Student: The surface this nanobody covers is a stretch of strands and loops, rich in arginine and lysine, on a plasmid stabilization protein from Planctomycetota.

The target sequence is: MVVAYARHKDLASIPKKDAQHIADAVFALEKGFKGDIKKLTNFSPEYRLRVKDWRILFEVSENKIIVYRILHRKEAYR

The starting binder is: EVQLVESGGGVVQPGGSLRLSCVASRITVSTLYIAWYRQTPGNQRDWLATIDDDGDIDYADSVKGRFTVSRDNAKNTVYLQMNSLRPEDTALYYCRDLLRDYWGQGTLVTVSS

Here is the predicted structure of the unmutated complex.
């Protein structure tokens, strides 16, 4: 699968300490749709991947994963 | 088009309570990731609370214990219950759809005797 990111500002805002956890989780997603995944019925983006306090919101289209948002539970400074 | 509408603001005495509503007007707009903010004149918007897709809620320290967030999925509505209101809670209150990064228009809360 190929991963694309719709919002580069989300990537830039990830603290260095969390970047590896998110990268590992996206890699597991790429390899076999693996992770703490929930389908968000009747929504776009259609899926949520949970990584500790982070939520990665994405769609799947034709062997492509499109990451729409990378959100932290506490949105104080986002 | 996605729209969020806040309501429930008004004038209340110190120690009083208000319940704010944040209504999502389209079925494609989820109340899955809603945050509440407030803004006083001349200042940036302050984050107050967030409710996520699992229903987990985080609060800013300044309102923890006094404010409570809840969600009614049948009505596509998120509520902010504000108790023990103080004059410093006077502000324009906003909800924000974190998925689409969309803001409501705001509802004014005035805490004054």
């Amino acid at each position: 699968m190929v991963v694309a990111y719709a919002r580069h500002k989300d990537l830039a805002s990830i603290p260095k300490k969390d970047a590896q956890h998110i990268a590992d989780a996206v890699f597991a997603l790429e390899k076999g749709f693996k992770g703490d995944i929930k389908k968000l019925t009747n929504f776009s983006p259609e899926y949520r991947l949970r990584v500790k306090d982070w939520r990665i919101l994405f769609e799947v289209s034709e062997n492509k994963i499109i990451v729409y948002r990378i959100l932290h539970r506490k949105e104080a400074y986002r | 088009e996605v729209q969020l509408v806040e309501s429930g603001g008004g004038v209340v005495q110190p120690g009083g309570s208000l319940r704010l509503s944040c209504v999502a007007s389209r079925i494609t707009v989820s109340t899955l990731y809603i945050a509440w903010y407030r803004q006083t004149p001349g200042n940036q918007r302050d984050w107050l609370a967030t409710i996520d897709d699992d229903g987990d809620i985080d609060y800013a320290d300044s309102v923890k214990g006094r404010f409570t967030v809840s969600r009614d999925n049948a009505k596509n509505t998120v509520y902010l219950q504000m108790n023990s209101l103080r004059p410093e809670d006077t502000a324009l209150y906003y909800c924000r759809d974190l998925l689409r990064d969309y803001w409501g228009q705001g509802t004014l809360v005035t805490v004054s005797s």

How do they meet?

Tutor: Every structure and binding effect here is a computed prediction, not an experimental finding. Numbering runs sequentially along each chain, without an antibody scheme. The binder's CDR2 aspartates, 52, 53, 54 and 58, form salt bridges with the target's Lys38, Arg48, Arg50, Arg55 and Arg73. CDR1, CDR3 and framework Trp47 add further contacts.

Student: What does asparagine in place of the binder's Tyr33 do to the strength of the complex?

Tutor: It is predicted to weaken it. This CDR1 tyrosine rests against the target's Arg55 and Leu71, and the variant has no reliable docking position. A small polar amide probably cannot cover those side chains as a ring does.

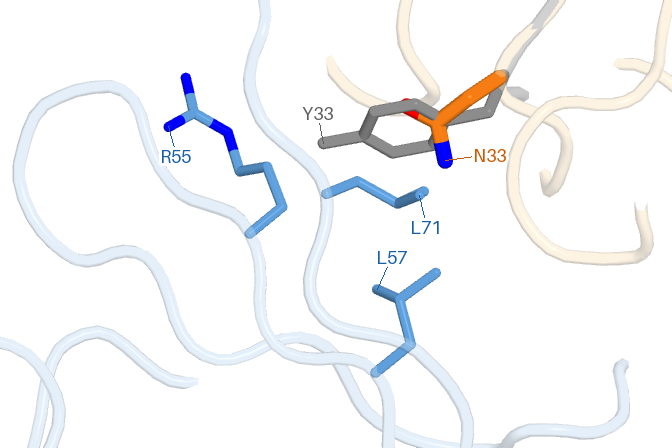
Asparagine (orange) in place of Tyr33 (gray), overlaid on the earlier pose, with target Arg55, Leu57 and Leu71 (blue). Here and below, any dashes link polar atoms that lie close in one sampled model; the text counts only contacts that most of the models share.

Student: Should leucine in place of Ile27, together with that same Asn33, be considered a gain-of-binding variant?

Tutor: No, it loses predicted binding. Ile27, in CDR1, only grazes the target's Phe43, and the binder's placement is again uncertain. Leucine does not make up for the missing ring.

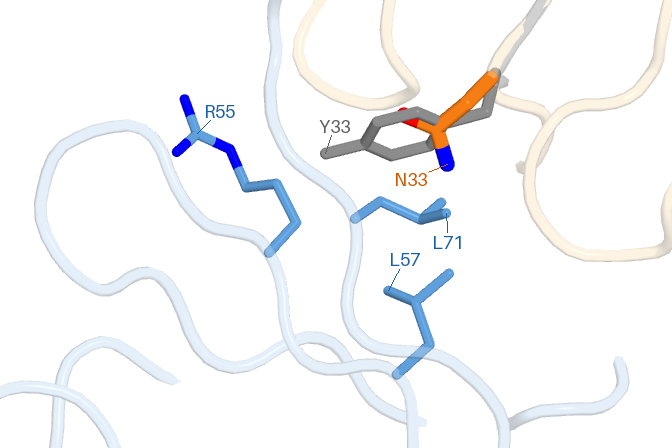
Asparagine in place of Tyr33, overlaid on the earlier pose, near target Arg55, Leu57 and Leu71.

Student: Would phenylalanine in place of Arg96 and proline in place of Leu98 hurt how this binder sticks?

Tutor: Yes, they're predicted to hurt, and no clear complex emerges. In CDR3, Arg96 has no steady partner, while Leu98 touches the target's Glu75 and hydrogen-bonds through its backbone to Arg69. Proline may distort that backbone, though either swap could be responsible.

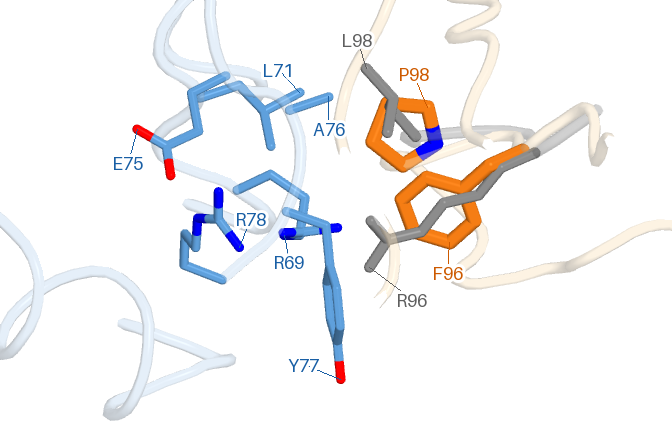
Proline in place of Leu98 and phenylalanine in place of Arg96, near target Arg69, Glu75 and Tyr77.

Student: Is the variant with just glutamine in place of Leu98 going to bind worse?

Tutor: Yes, worse in the prediction, with no dependable placement. Glutamine could in principle keep the backbone bond to the target's Arg69, so the loss suggests that leucine's nonpolar side chain matters.

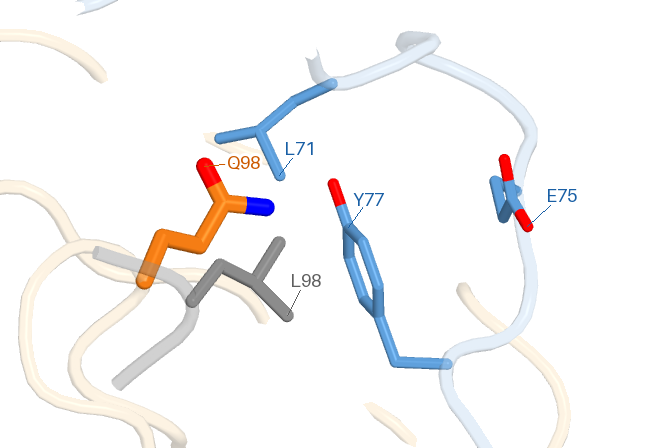
Glutamine in place of Leu98, near target Leu71, Glu75 and Tyr77.

Student: Could tryptophan in place of Asp58 give the binder a tighter hold?

Tutor: No, a looser hold is expected. Asp58 lies against the target's Arg73 and Lys74, forming a salt bridge with the arginine. A bulky neutral ring cannot supply that charge, which may be why the variant finds no settled position.

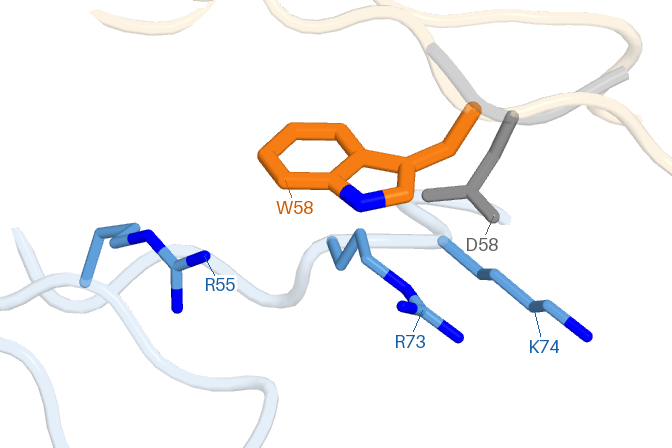
Tryptophan in place of Asp58, near target Arg55, Arg73 and Lys74.

Student: What does leucine in place of Thr28 do to the complex?

Tutor: It weakens the modelled complex and leaves its arrangement uncertain. Thr28, in CDR1, has no consistent contact with the target, so the contacts don't explain this one.

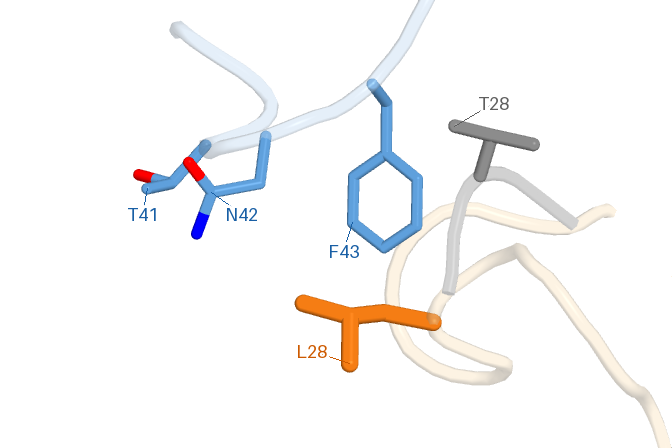
Leucine in place of Thr28, overlaid on the earlier pose, near target Thr41, Asn42 and Phe43.

Student: Do methionine in place of Thr28 and glutamine in place of Asp52 make a gain-of-binding variant?

Tutor: No, predicted binding falls sharply, with no convincing fit. Neutral glutamine gives up Asp52's salt bridge to the target's Arg55. That is a plausible cause, but position 28 has already proved sensitive by itself.

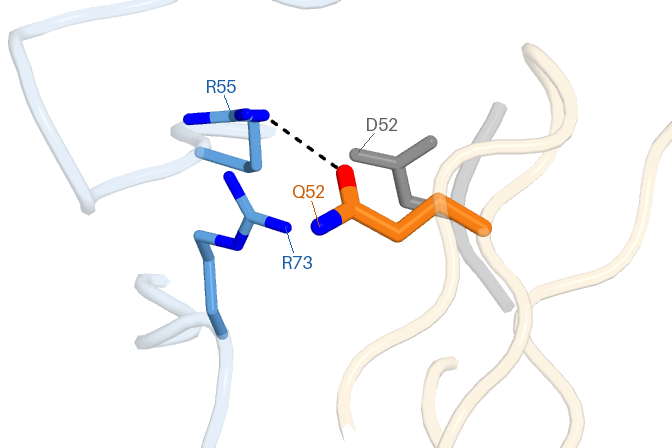
Glutamine in place of Asp52, near target Arg55 and Arg73.

Student: Would asparagine in place of Asp58 and leucine in place of Arg96 hurt binding?

Tutor: Yes, they're predicted to hurt, and the docking becomes unclear. Asparagine keeps roughly the shape of Asp58 but lacks the charge that pairs with the target's Arg73. Losing the binder's Arg96 may matter too, although it has no steady contact.

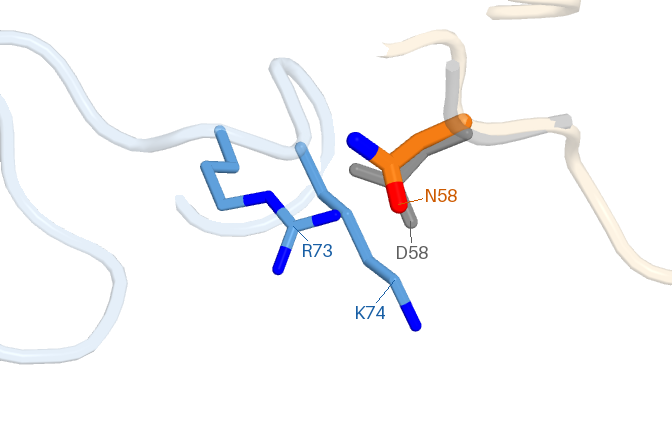
Asparagine in place of Asp58, near target Arg73 and Lys74.

Student: Is the variant with phenylalanine in place of Leu99 and tyrosine in place of Arg100 going to bind worse than the starting design?

Tutor: No, it is predicted to bind better, and becomes the best design so far. Before, Leu99 touches the target's Leu57, and Arg100 hydrogen-bonds to the backbone of its Ser44. Now Phe99 nestles among the target's Leu40, Arg48, Arg55 and Leu71, while Tyr100 covers Pro45 and Leu57. Together, these CDR3 rings seem to bury more nonpolar surface, and dropping a positive charge may suit so basic a site.

The binder also shifts. Its framework Tyr37 and Trp47 reach the target's Ala76 and Tyr77 respectively, while its Asp53 loses the salt bridge to Lys38.

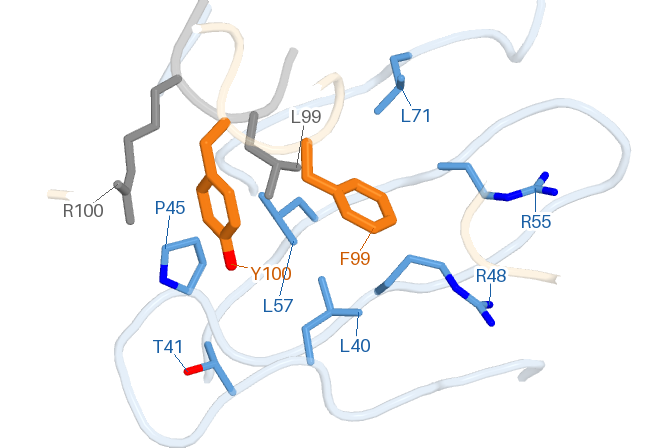
Phenylalanine in place of Leu99 and tyrosine in place of Arg100, near target Leu40, Pro45, Arg55, Leu57 and Leu71.

Student: With those rings kept, could glycine in place of Asp54 and asparagine in place of Asp58 tighten the hold?

Tutor: No, the computed hold is far looser, with no trustworthy placement. Asp54 now pairs with the target's Lys38, Arg48, Arg50 and Arg55, and Asp58 with Arg73. Removing both charges probably strips away much of CDR2's attraction.

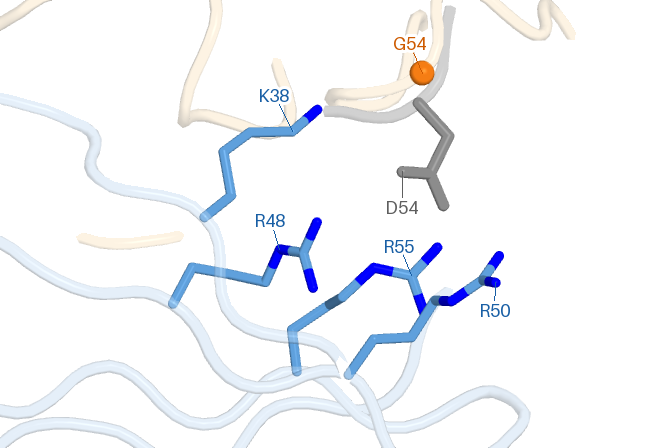
Glycine in place of Asp54, overlaid on the earlier pose, near target Lys38, Arg48, Arg50 and Arg55.

Student: What do lysine in place of Asp56 and valine in place of Leu98 do to the strength of the complex?

Tutor: They strengthen it in the prediction, and both carry forward. The contacts don't readily say why. Asp56, in CDR2, only brushes the target's Arg73, and lysine puts a like charge beside it. Valine keeps leucine's contact with the target's Ala76 but loses Leu71, Glu75 and the backbone bond to Arg69. Changes elsewhere may compensate, as the binder's Thr31, Tyr33 and Tyr100 pick up the target's Lys38, Ala76 and Thr41 respectively.

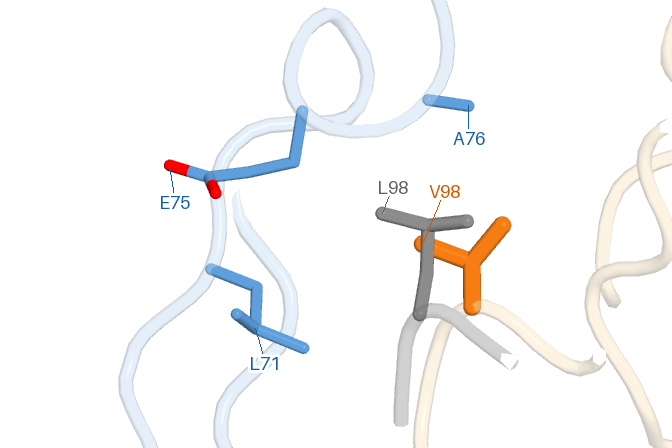
Valine in place of Leu98, near target Leu71, Glu75 and Ala76.

Student: Would phenylalanine in place of Tyr33 and isoleucine in place of Phe99 hurt how it sticks?

Tutor: Yes, they're expected to hurt. Phe33 still leans on the target's Arg73 and Ala76 but, lacking a hydroxyl, loses the hydrogen bond to Arg73's backbone. Ile99 keeps the target's Leu40 and Leu57 but no longer reaches Arg48, Arg55 or Leu71. Either loss could account for it.

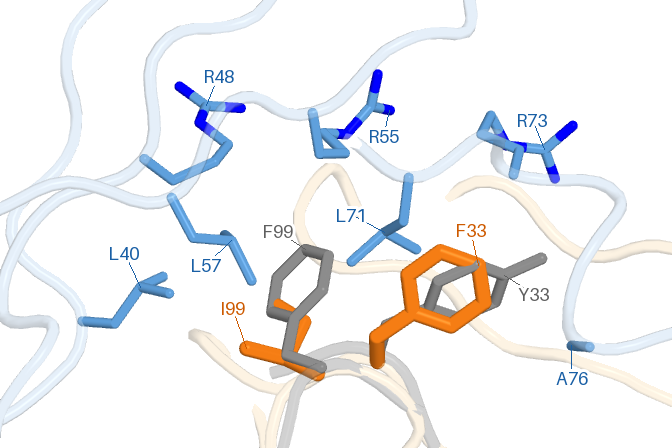
Isoleucine in place of Phe99 and phenylalanine in place of Tyr33, near target Leu40, Leu57, Leu71 and Arg73.

Student: Is the variant with valine in place of Thr50 and threonine in place of Asp52 going to bind worse?

Tutor: Yes, far worse by prediction, with no well-defined complex. Thr50 only skims the target's Ala76 and Tyr77, whereas Asp52 bridges Arg55 and Arg73. The lost charge is the likelier cause, though the swaps aren't separated.

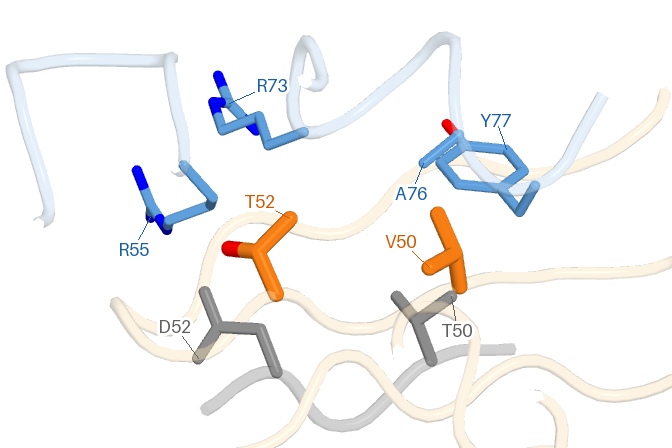
Threonine in place of Asp52 and valine in place of Thr50, near target Arg55, Arg73, Ala76 and Tyr77.

Student: Could tryptophan in place of Tyr33 and leucine in place of Ile57 give a tighter hold?

Tutor: Yes, a tighter modelled hold, making this the best design so far. Trp33 gives up tyrosine's hydrogen bond but spreads across the target's Arg55, Leu71, His72 and Arg73. A broad ring suits both leucine and the flat ends of arginines. Position 57, in CDR2, has no steady contact either way, though an indirect contribution is possible. Nearby, the binder's Leu32 takes over from Thr31 against the target's Leu40.

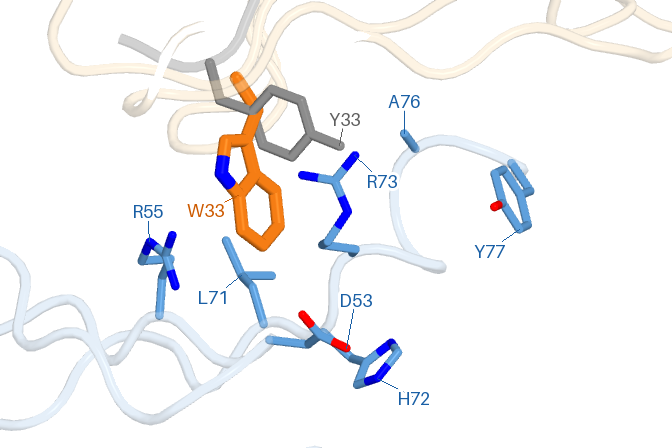
Tryptophan in place of Tyr33, near target Arg55, Leu71, His72 and Arg73.

Student: Should leucine in place of Val98, restoring the original residue, be considered a gain-of-binding variant?

Tutor: Yes, it gains predicted binding, and leucine stays. Valine touches the target's Glu75 and Ala76, while the longer leucine meets Ala76 and Tyr77, probably a better nonpolar match. The binder's Tyr37 also moves its packing and hydrogen bond from Ala76 to Tyr77. So valine may not have driven the earlier gain alongside Lys56, although its surroundings have since changed.

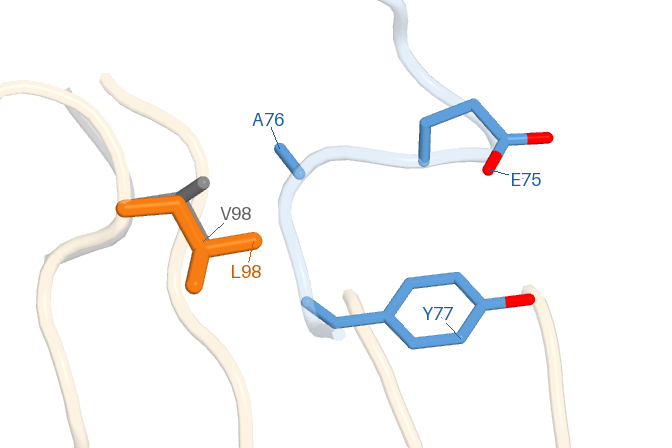
Leucine in place of Val98, near target Glu75, Ala76 and Tyr77.

Student: Would valine in place of Asp52 and tyrosine in place of Arg96 hurt binding?

Tutor: Yes, they're predicted to hurt badly, leaving no reliable fit. Valine cannot keep Asp52's salt bridge to the target's Arg73. Arg96 makes only glancing contact with the target's Ala76, Tyr77 and Arg78, so its share is unclear.

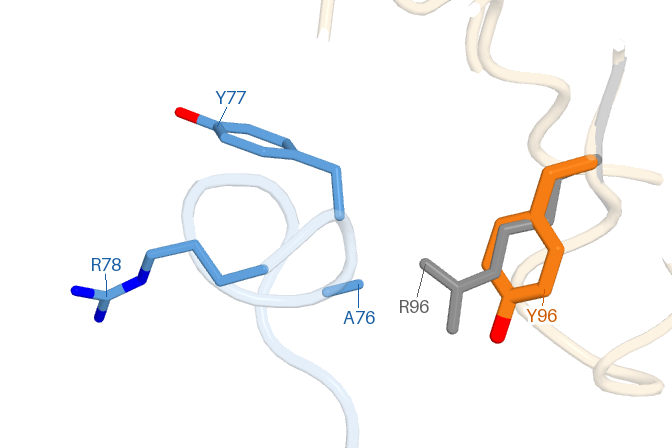
Tyrosine in place of Arg96, overlaid on the earlier pose, near target Ala76, Tyr77 and Arg78.

Student: Is the variant with aspartate in place of Leu32 going to bind worse?

Tutor: Yes, it is computed to be far worse. Leu32 now just grazes the target's Leu40, and aspartate finds no steady partner. Elsewhere, the binder gains contacts at Tyr77 and Arg78, but its Ile27, Asp58 and Tyr100 lose the target's Phe43, Arg73 and Leu40 respectively. Leucine may support the shape of CDR1, which would explain such widespread effects.

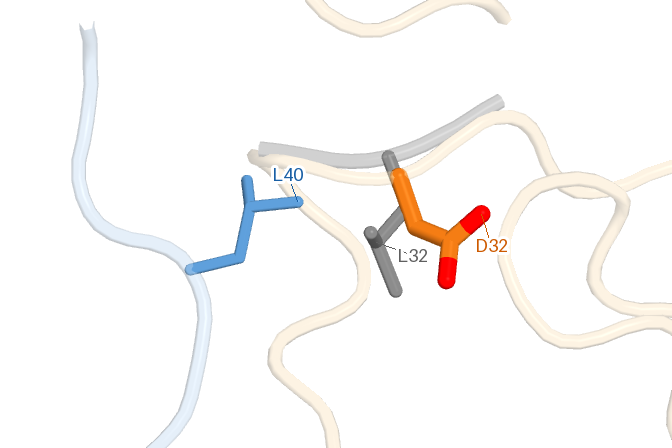
Aspartate in place of Leu32, near target Leu40.

Student: Could leucine in place of Asp54 tighten the hold?

Tutor: No, a looser hold is predicted. Asp54 forms salt bridges with the target's Arg50 and Arg55, which leucine hardly touches. As a lone swap, this is direct support for wanting an acidic side chain here.

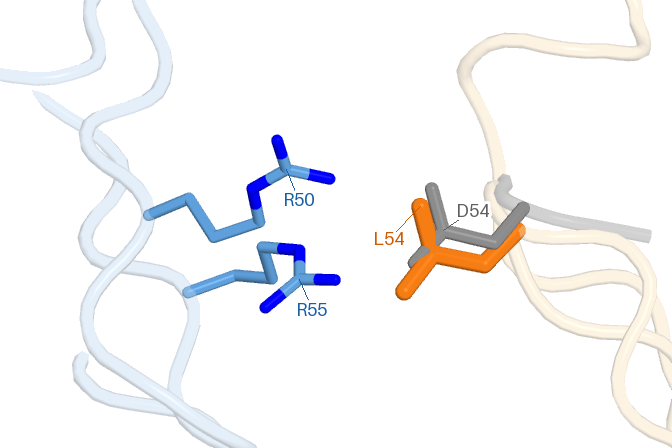
Leucine in place of Asp54, near target Arg50 and Arg55.

Student: What do leucine in place of the binder's Asp53 and asparagine in place of Arg96 do to the complex?

Tutor: They greatly weaken it in the prediction, and the placement becomes uncertain. Leucine removes a salt bridge to the target's Arg55, a likely cost, but the swap at 96 may contribute.

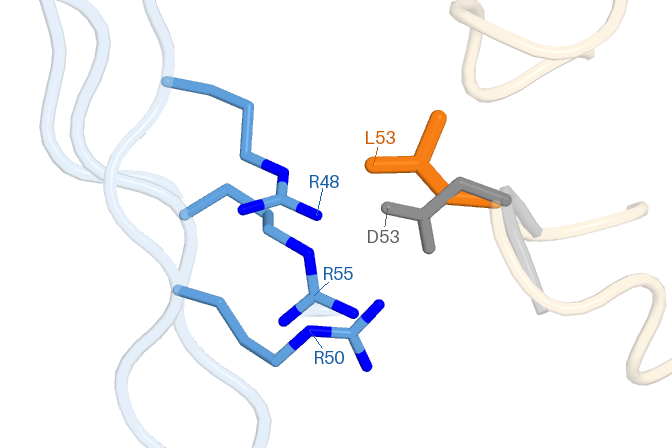
Leucine in place of binder Asp53, overlaid on the earlier pose, near target Arg48, Arg50 and Arg55.

Student: Which design is best overall?

Tutor: The one carrying Trp33, Lys56, Leu57, Phe99 and Tyr100, with Leu98 restored. It is predicted to bind far better than the start, and its interface is modelled with confidence.

Its sequence is: EVQLVESGGGVVQPGGSLRLSCVASRITVSTLWIAWYRQTPGNQRDWLATIDDDGKLDYADSVKGRFTVSRDNAKNTVYLQMNSLRPEDTALYYCRDLFYDYWGQGTLVTVSS

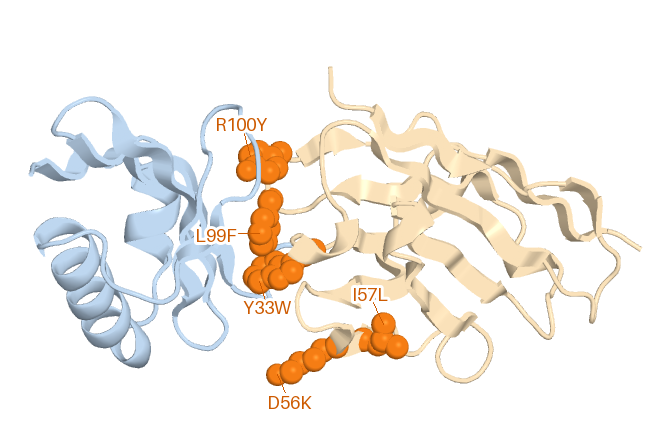
The whole final complex, with the target pale blue, the binder pale orange and side chains that differ from the start as orange spheres.

Student: So what does this target want from a binder?

Tutor: The predictions favor an acidic CDR2 beside large aromatic side chains. The binder's aspartates at 52, 53, 54 and 58 meet the target's Arg50, Arg55, Arg73 and Lys74. Among the rings, Trp33 covers the target's Arg55 and Leu71 through Arg73, Phe99 sits on its Leu40, Leu57 and Leu71, and Tyr100 lies along its loop from Leu40 to Pro45, adding hydrogen bonds. At the target's Tyr77, they favor leucine at binder position 98, alongside framework Tyr37 and Trp47.

They disfavor neutralizing those aspartates, a small polar residue at 33, glutamine at 98, and trimming 33 and 99 together. They also advise care where the binder makes little contact: leucine at 28 and aspartate at 32 each cost predicted binding, as does every variant replacing Arg96, though that swap never appears alone.